# Designing a minibinder against a bacterial DinB family protein

The surface that this binder covers on its target, a bacterial DinB family protein, is mostly helical, with aromatic and aliphatic side chains lying among charged and polar ones. The binder has 73 residues and meets this surface with its first and third helices.

Target sequence: MCALYGLEEQMTGRLQLLEELKRISENCCRLVSLAGAEHLDYRPQDNMRSLRELGNHLAQIPAIDLTILKGAKENEVQAAERELDRPDPAGWCEVLREGQQELHRYMERLSLDEYENNSGTAFYGRTQTHAQWLLEIITHMYHHRAQFFMYLKLNGYDVSTRTLYQ

Starting binder sequence: SLSFVEEILFNIKMKEFQSMYLFLYPGSTPGDFDDYAEAVASGEYEPSEEESELQRSFAEDLREFFEIFEARR

Structure prediction before any mutation:
């Protein structure tokens, strides 16, 4: 590894991931806002989330995953999920924006050493550094964005790559 | 570097498209998606008469994504 790029690259990399977190969060807000009230109870199959359940889950990712990485127990996570549940896309966007901002501030405040070397342990046993957590949270959002996008396509919405990458 | 982070993000976005592909093409595998994506990226993809409107729309979405990615290089 080139020592000249180590420190600057690590700080730039965190900031680039935080900008990506902001970008995906803003896009998810636009995407969920396309859902019409008549489709909120839609499920592709009986064993899959409804559109409303998926919208809440997607919107809660930044806040809930932050709570988990900070050491919350499973029952505390479940209580937070209930408290963050909203009936419609406008509420989902509020939860998402607030959670993204809180996660951003948390990661931004960490020293380089804390970001790269300190870890959080999830109640389900997985231990990851803060850098790994940020990447996993972004990946988690992309996964469920894909599901939401497909729910919309299945219901005939006119959505495309332009919807996802604006 | 900027290139390193962009490669990670590209791979995350490709996994997003893979999940859509596996849903749209029941019985397919991640390897099938890799071959499909390569054909789309190279311009060798040809829709069959048996593909649905959703499957054709997906191919267009993936093609547009590759164009966007190339423009950012």
């Amino acid at each position: 590894m080139c020592a000249l790029y180590g420190l600057e690259e690590q700080m730039t990399g965190r900031l680039q991931l935080l900008e990506e977190l902001k970008r995906i969060s803003e896009n998810c807000c636009r995407l969920v806002s396309l859902a019409g009230a008549e489709h909120l109870d839609y499920r592709p199959q009986d064993n899959m989330r409804s559109l409303r359940e998926l919208g809440n889950h997607l919107a809660q990712i930044p806040a809930i995953d932050l709570t988990i990485l900070k050491g919350a127990k499973e029952n505390e996570v479940q209580a937070a999920e209930r408290e963050l549940d909203r009936p419609d896309p406008a509420g989902w966007c509020e939860v998402l924006r607030e959670g993204q901002q809180e996660l951003h501030r948390y990661m931004e405040r960490l020293s380089l050493d804390e970001y790269e070397n300190n870890s959080g342990t999830a109640f389900y046993g997985r231990t990851q550094t803060h850098a790994q957590w940020l990447l996993e949270i972004i990946t988690h959002m992309y996964h469920h964005r894909a599901q939401f996008f497909m729910y919309l396509k299945l219901n005939g919405y006119d959505v495309s790559t332009r919807t996802l990458y604006q | 570097s900027l290139s390193f982070v962009e490669e990670i993000l590209f791979n995350i976005k490709m996994k997003e498209f893979q999940s859509m592909y596996l849903f749209l093409y029941p019985g397919s595998t991640p390897g099938d998606f890799d071959d499909y994506a390569e054909a789309v990226a190279s311009g060798e993809y040809e829709p069959s008469e048996e593909e649905s409107e959703l499957q054709r729309s997906f191919a267009e979405d993936l093609r547009e994504f590759f164009e966007i990615f190339e423009a950012r290089r």

All structures and binding outcomes here are computer predictions, not measurements. Each step makes one or more swaps in the incumbent, the best binder so far.

## Step 1: Lys13Ile

Lys13, in binder helix 1, forms a salt bridge with target Glu20 and lies against target Tyr142 and Tyr165. Carrying Lys13Ile, the design is predicted to bind far more weakly than the starting design, which remains the incumbent.

Isoleucine still touches the tyrosines, and binder Asp61 gains a hydrogen bond to target Thr161, but the salt bridge disappears. Lysine probably suits this site because it combines a hydrocarbon stem with a charged tip.

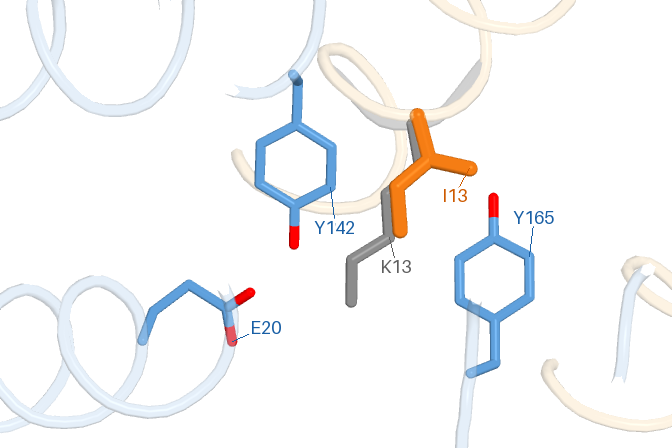
Lys13Ile, with the old side chain in gray, the new one in orange, and target Glu20, Tyr142 and Tyr165 in blue. Dashes in these pictures mark polar contacts in a single prediction; the description keeps to bonds found in a majority of the models.

## Step 2: Ile12His/Lys13Met/Met20Val

Besides replacing Lys13, this step alters Ile12, which touches target Leu135 and Tyr142, and Met20, which covers target Ala146, Phe149 and Met150. As modeled, the combination greatly impairs binding, and it is discarded.

The variant cannot be placed reliably on the target. Losing the lysine's charge and disturbing nonpolar packing are both plausible causes.

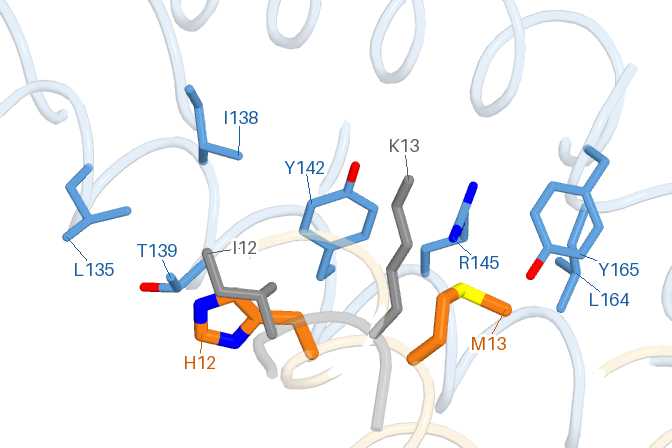
Ile12His and Lys13Met, with target residues including Leu135, Tyr142 and Tyr165.

## Step 3: Leu9Lys/Glu16Tyr/Met20Lys

Binder Leu9 touches target Glu20, and binder Met20 covers its nonpolar patch. Binder Glu16 pairs with target Arg145, rests on Tyr142 and Ala146, and hydrogen bonds to Tyr165. Predicted affinity declines steeply from the incumbent's, and the swaps are dropped.

No dependable binding arrangement emerges. Removing a salt bridge while putting a charge on a hydrophobic surface is likely to be costly.

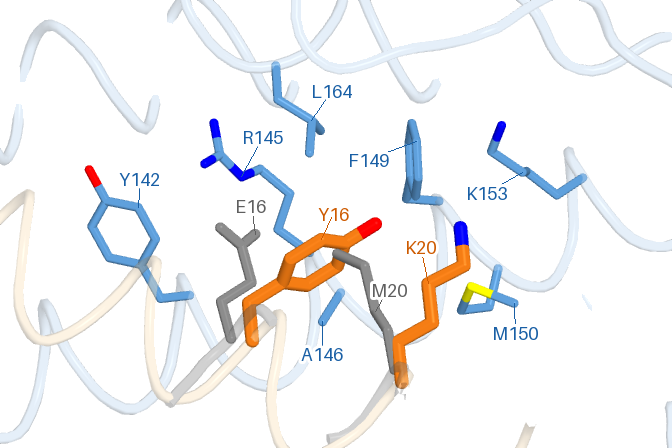
Glu16Tyr and Met20Lys overlaid on the earlier pose, near target Tyr142, Arg145, Phe149 and Met150.

## Step 4: Glu6Gln/Ser19Gln

In binder helix 1, Glu6 has no lasting target contact, and Ser19 only grazes target Ala146. The binder bearing both swaps is predicted to engage the target more tightly, and it becomes the incumbent.

Gln19 lies against target His143 and hydrogen bonds to its backbone and side chain, as well as to target Gln147. Gln6 stays out of contact, so the longer reach of Gln19 is the likelier explanation, although neither swap is tested alone.

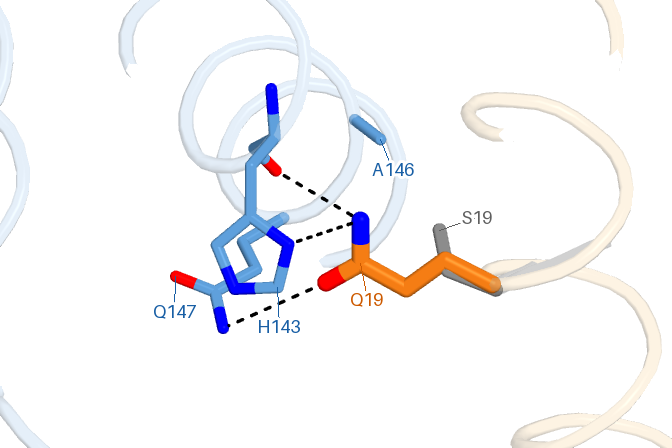
Ser19Gln beside target His143, Ala146 and Gln147.

## Step 5: Phe4Pro/Gly31Glu/Phe58His

Phe4, early in binder helix 1, touches target Glu9, while Gly31 in helix 2 and Phe58 in helix 3 make no persistent contact. With these swaps, the design is expected to be a stronger binder than the incumbent, and all three are carried forward.

None of the new residues steadily meets the target. Binder Gln19 also loses its bond to target Gln147, and binder Met20 its contact with target Ala146. The contacts do not explain the gain.

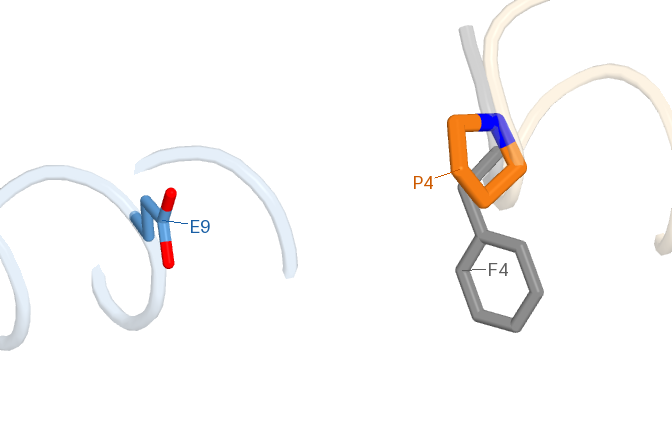
Phe4Pro beside target Glu9.

## Step 6: Phe17Tyr

Phe17, in binder helix 1, only brushes target Thr161 and Tyr165. In the model, Phe17Tyr appears to enhance binding, and it joins the incumbent.

Tyr17 hydrogen bonds to target Thr161. Binder Met20 regains target Ala146, while binder Glu16 loses its bond to target Tyr165. The added hydroxyl probably helps by giving a loosely engaged ring a polar partner.

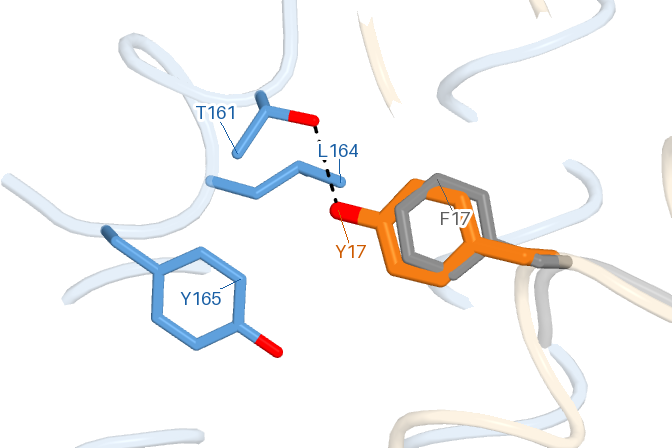
Phe17Tyr with target Thr161, Leu164 and Tyr165.

## Step 7: Val5Ile/Tyr17Met

Val5, in binder helix 1, rests on target Gln16, and binder Tyr17 bonds to target Thr161. Computed affinity falls below the incumbent's, so neither swap is kept.

Ile5 additionally reaches target Gly13, but Met17 merely skims target Thr161 and Tyr165. The lost hydrogen bond may outweigh the extra packing.

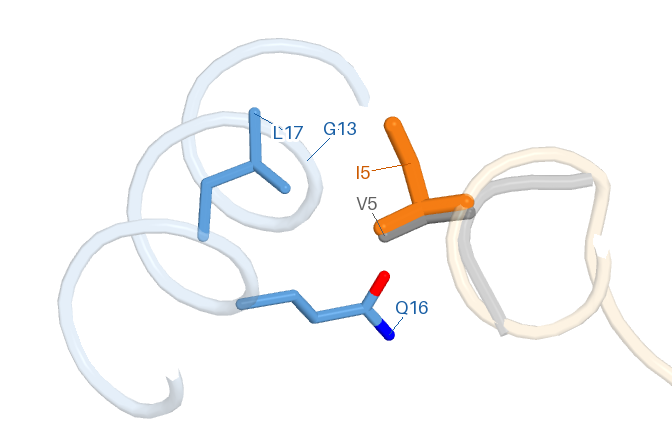
Val5Ile with target Gly13, Gln16 and Leu17.

## Step 8: Val5Thr

Here Val5, against target Gln16, gives way to a polar residue of similar shape. The binder bearing Val5Thr is predicted to hold the target about as tightly as the incumbent, which stays.

Thr5 hydrogen bonds to target Gln16 and touches both it and Leu17. The new bond may only repay the cost of taking a hydroxyl out of water.

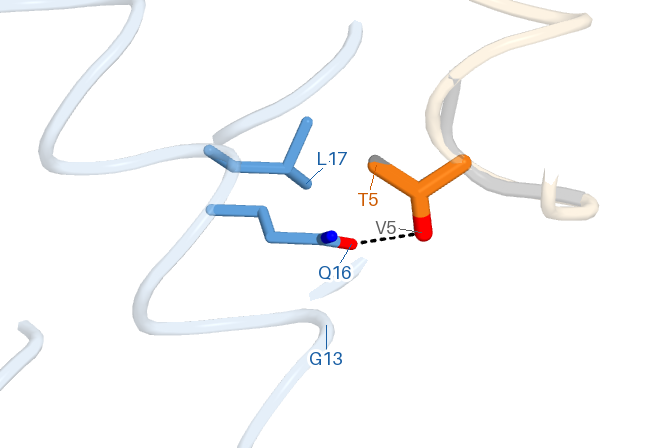
Val5Thr with target Gly13, Gln16 and Leu17.

## Step 9: Glu16Trp/Leu54Glu

Binder Glu16 pairs with target Arg145, and Leu54, in binder helix 3, leans on target Lys153. Carrying both swaps, the design is predicted to be a far weaker binder than the incumbent and is set aside.

Its position on the target is uncertain. Bulky, neutral tryptophan cannot replace the salt bridge and may crowd the site, though Glu54 could also contribute.

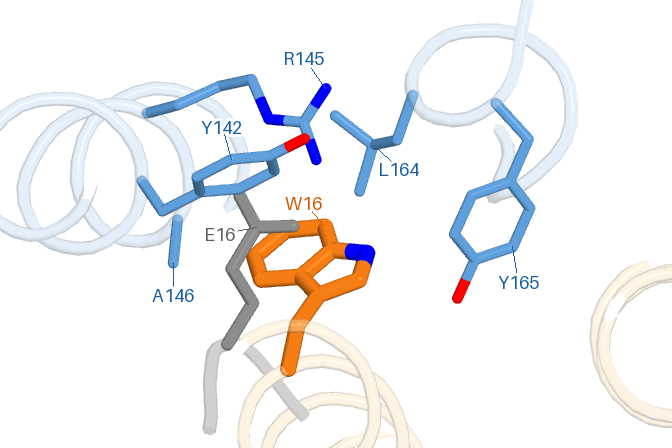
Glu16Trp with target residues including Tyr142, Arg145 and Ala146.

## Step 10: Lys13Val/Ser57Glu

Binder Lys13 pairs with target Glu20, and Ser57, in binder helix 3, hydrogen bonds to target Lys153. The modeled swaps severely impair binding, leaving the incumbent in place.

Val13 keeps the tyrosine contacts but loses the salt bridge, and binder Ile12 loses contact with target Thr139. Binder Glu57 forms a salt bridge with target Lys153, which apparently cannot compensate. As in step 1, the missing charge at position 13 is the likely cause.

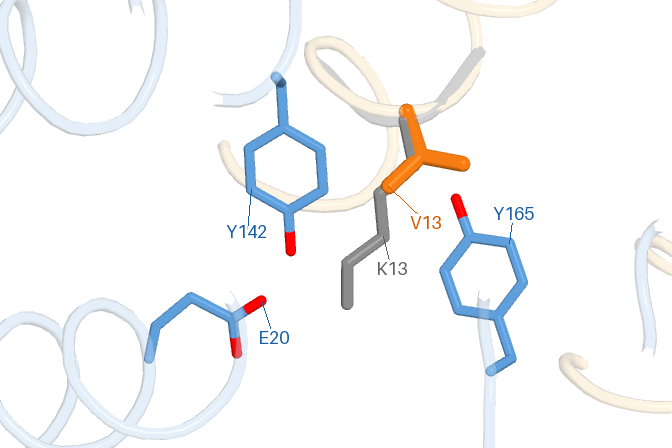
Lys13Val with target Glu20, Tyr142 and Tyr165.

## Step 11: Leu24Arg/Leu54Arg

Leu24, in binder helix 1, sits against target Met150, and binder Leu54 against target Lys153. Predicted affinity drops far below the incumbent's, and both leucines are retained.

Neither arginine finds a steady partner. Binder Ser57 loses its bond to target Lys153, although the backbone of binder Arg56 gains one. Positive charges probably fit poorly beside a methionine and a lysine, where the leucines offer nonpolar packing.

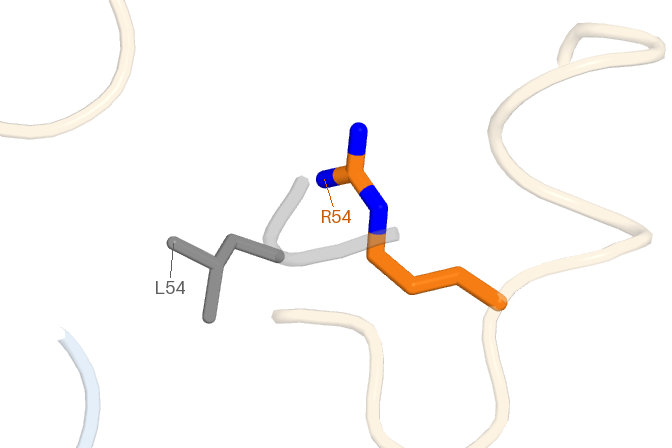
Leu54Arg, with the old binder overlaid on the new pose and no target residue near enough to draw.

## Step 12: Lys13Arg/Glu16Phe/Leu62Asn

Binder Lys13 and Glu16 pair with target Glu20 and Arg145, while Leu62, in binder helix 3, scarcely reaches target Thr161. The variant is expected to engage the target far less tightly than the incumbent and is rejected.

The modeled complex is too uncertain to assign contacts. Arginine preserves the charge at position 13, so suspicion falls mainly, without proof, on the loss of Glu16.

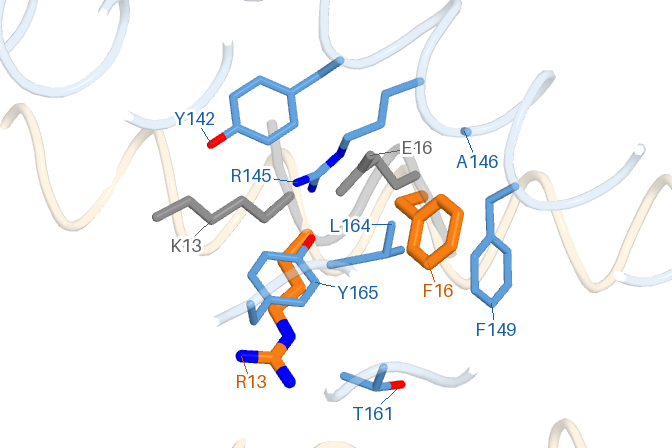
Glu16Phe and Lys13Arg, with target residues including Tyr142, Arg145 and Tyr165.

## Step 13: Glu16Asp/Arg72Gln

Binder Glu16 lies on target Tyr142 and Ala146 as it reaches Arg145. Arg72, in binder helix 3, lightly touches target Tyr165. With these swaps, the design is predicted to bind far more weakly, and the incumbent stands.

Asp16 keeps the salt bridge and the Ala146 contact but loses Tyr142. Gln72 has no stable contact, and binder Gln19 loses its bond to the backbone of target His143. Length as well as charge may therefore matter at position 16.

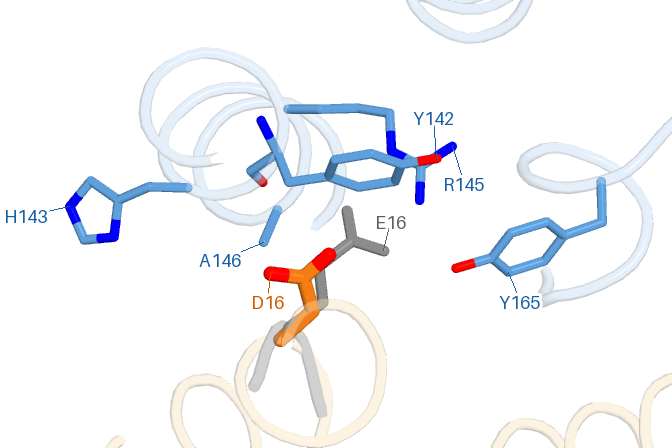
Glu16Asp with target residues including Tyr142, His143 and Arg145.

## Step 14: Gln19Ser/Met20Leu

Binder Gln19 bonds to target His143, and binder Met20 covers target Ala146, Phe149 and Met150. Modeled together, the swaps appear to impair binding greatly and are not adopted.

Leu20 touches the same patch, whereas Ser19 loses hold of the target. This supports the reading of step 4, although leucine's branched shape may also fit less well.

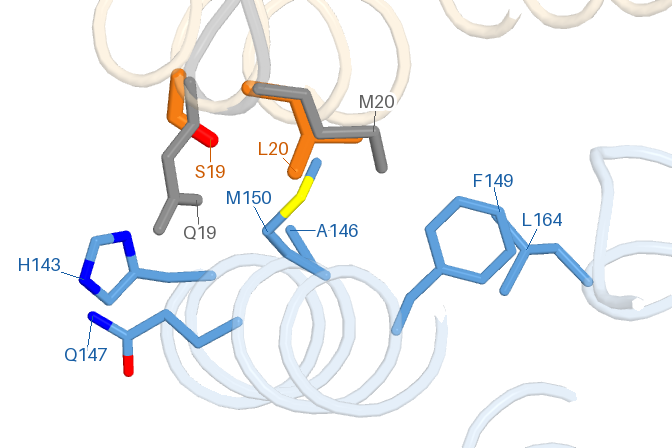
Gln19Ser and Met20Leu, with target residues including His143, Ala146, Phe149 and Met150.

## Step 15: Glu16Arg/Ile68Leu

Binder Glu16 pairs with target Arg145, and Ile68, in binder helix 3, grazes target Thr161 and Tyr165. Computed affinity shows a large decline, so the incumbent is unchanged.

No trustworthy placement is found. Reversing the charge at position 16 probably turns attraction to Arg145 into repulsion.

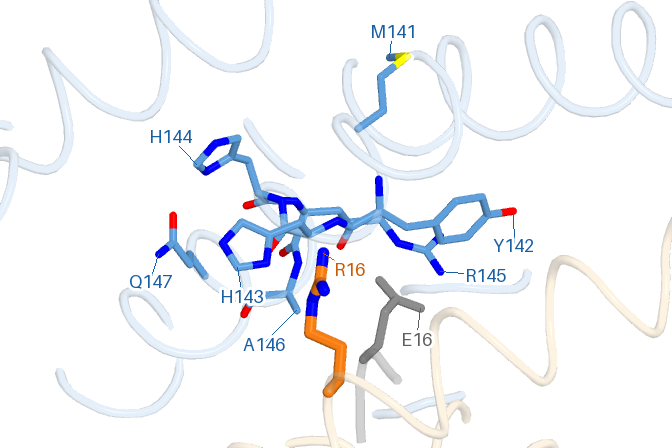
Glu16Arg overlaid on the earlier pose, near target Tyr142, Arg145 and Ala146.

## Step 16: Glu16Pro/Phe65Gln

Glu16, the partner of target Arg145, changes along with Phe65, which rests on target Tyr165 from binder helix 3. The binder bearing both swaps is predicted to engage far less tightly than the incumbent and is dropped.

Pro16 touches only target Ala146. Gln65 meets target Thr161 and hydrogen bonds to target Tyr165, which binder Arg72 now also contacts. Binder Lys13, Gln19 and Met20 all lose interactions, suggesting that proline distorts helix 1 besides removing the salt bridge.

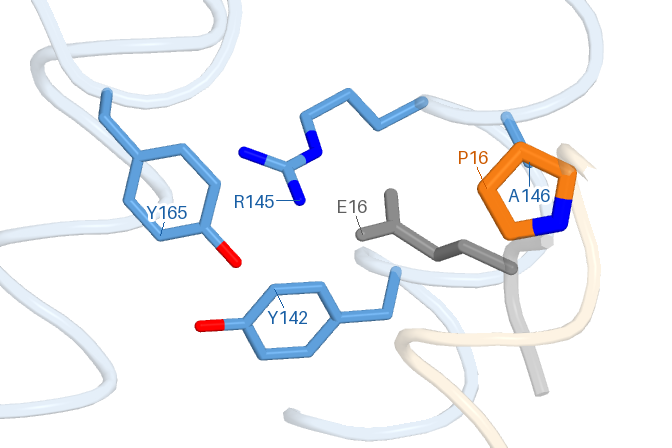
Glu16Pro with target Tyr142, Arg145, Ala146 and Tyr165.

## The resulting design

The best design is the incumbent from step 6, carrying Phe4Pro/Glu6Gln/Phe17Tyr/Ser19Gln/Gly31Glu/Phe58His. Its predicted binding is far better than that of the starting design.

Final binder sequence: SLSPVQEILFNIKMKEYQQMYLFLYPGSTPEDFDDYAEAVASGEYEPSEEESELQRSHAEDLREFFEIFEARR

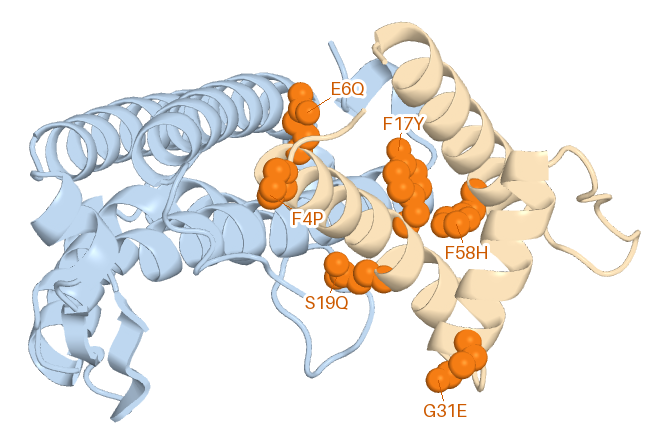
The final complex, with the target in pale blue, the binder in pale orange, and side chains that differ from the start as orange spheres.

## What this target wants from a binder

In binder helix 1, the predictions favor long polar side chains that both pack and bond: lysine at 13 for target Glu20, glutamate at 16 for target Arg145, and glutamine at 19 for target His143. Tyrosine is favored at 17, where it reaches target Thr161. The evidence for positions 16 and 19 comes only from combined swaps. Position 5 accepts valine or threonine.

The favored design also keeps nonpolar Ile8 and Ile12 against target Leu135, Thr139 and Tyr142, and binder Met20, Phe23 and Leu24 around target Met150. In binder helix 3, Leu54, Ser57 and Asp61 offer target Lys153 packing, a hydrogen bond and an opposite charge, while binder Phe65 covers target Tyr165. None of these positions is varied alone, and some are never varied.

The predictions argue against removing the charge at 13, replacing Glu16 even with aspartate, shortening Gln19, or putting charges at 20, 24 and 54.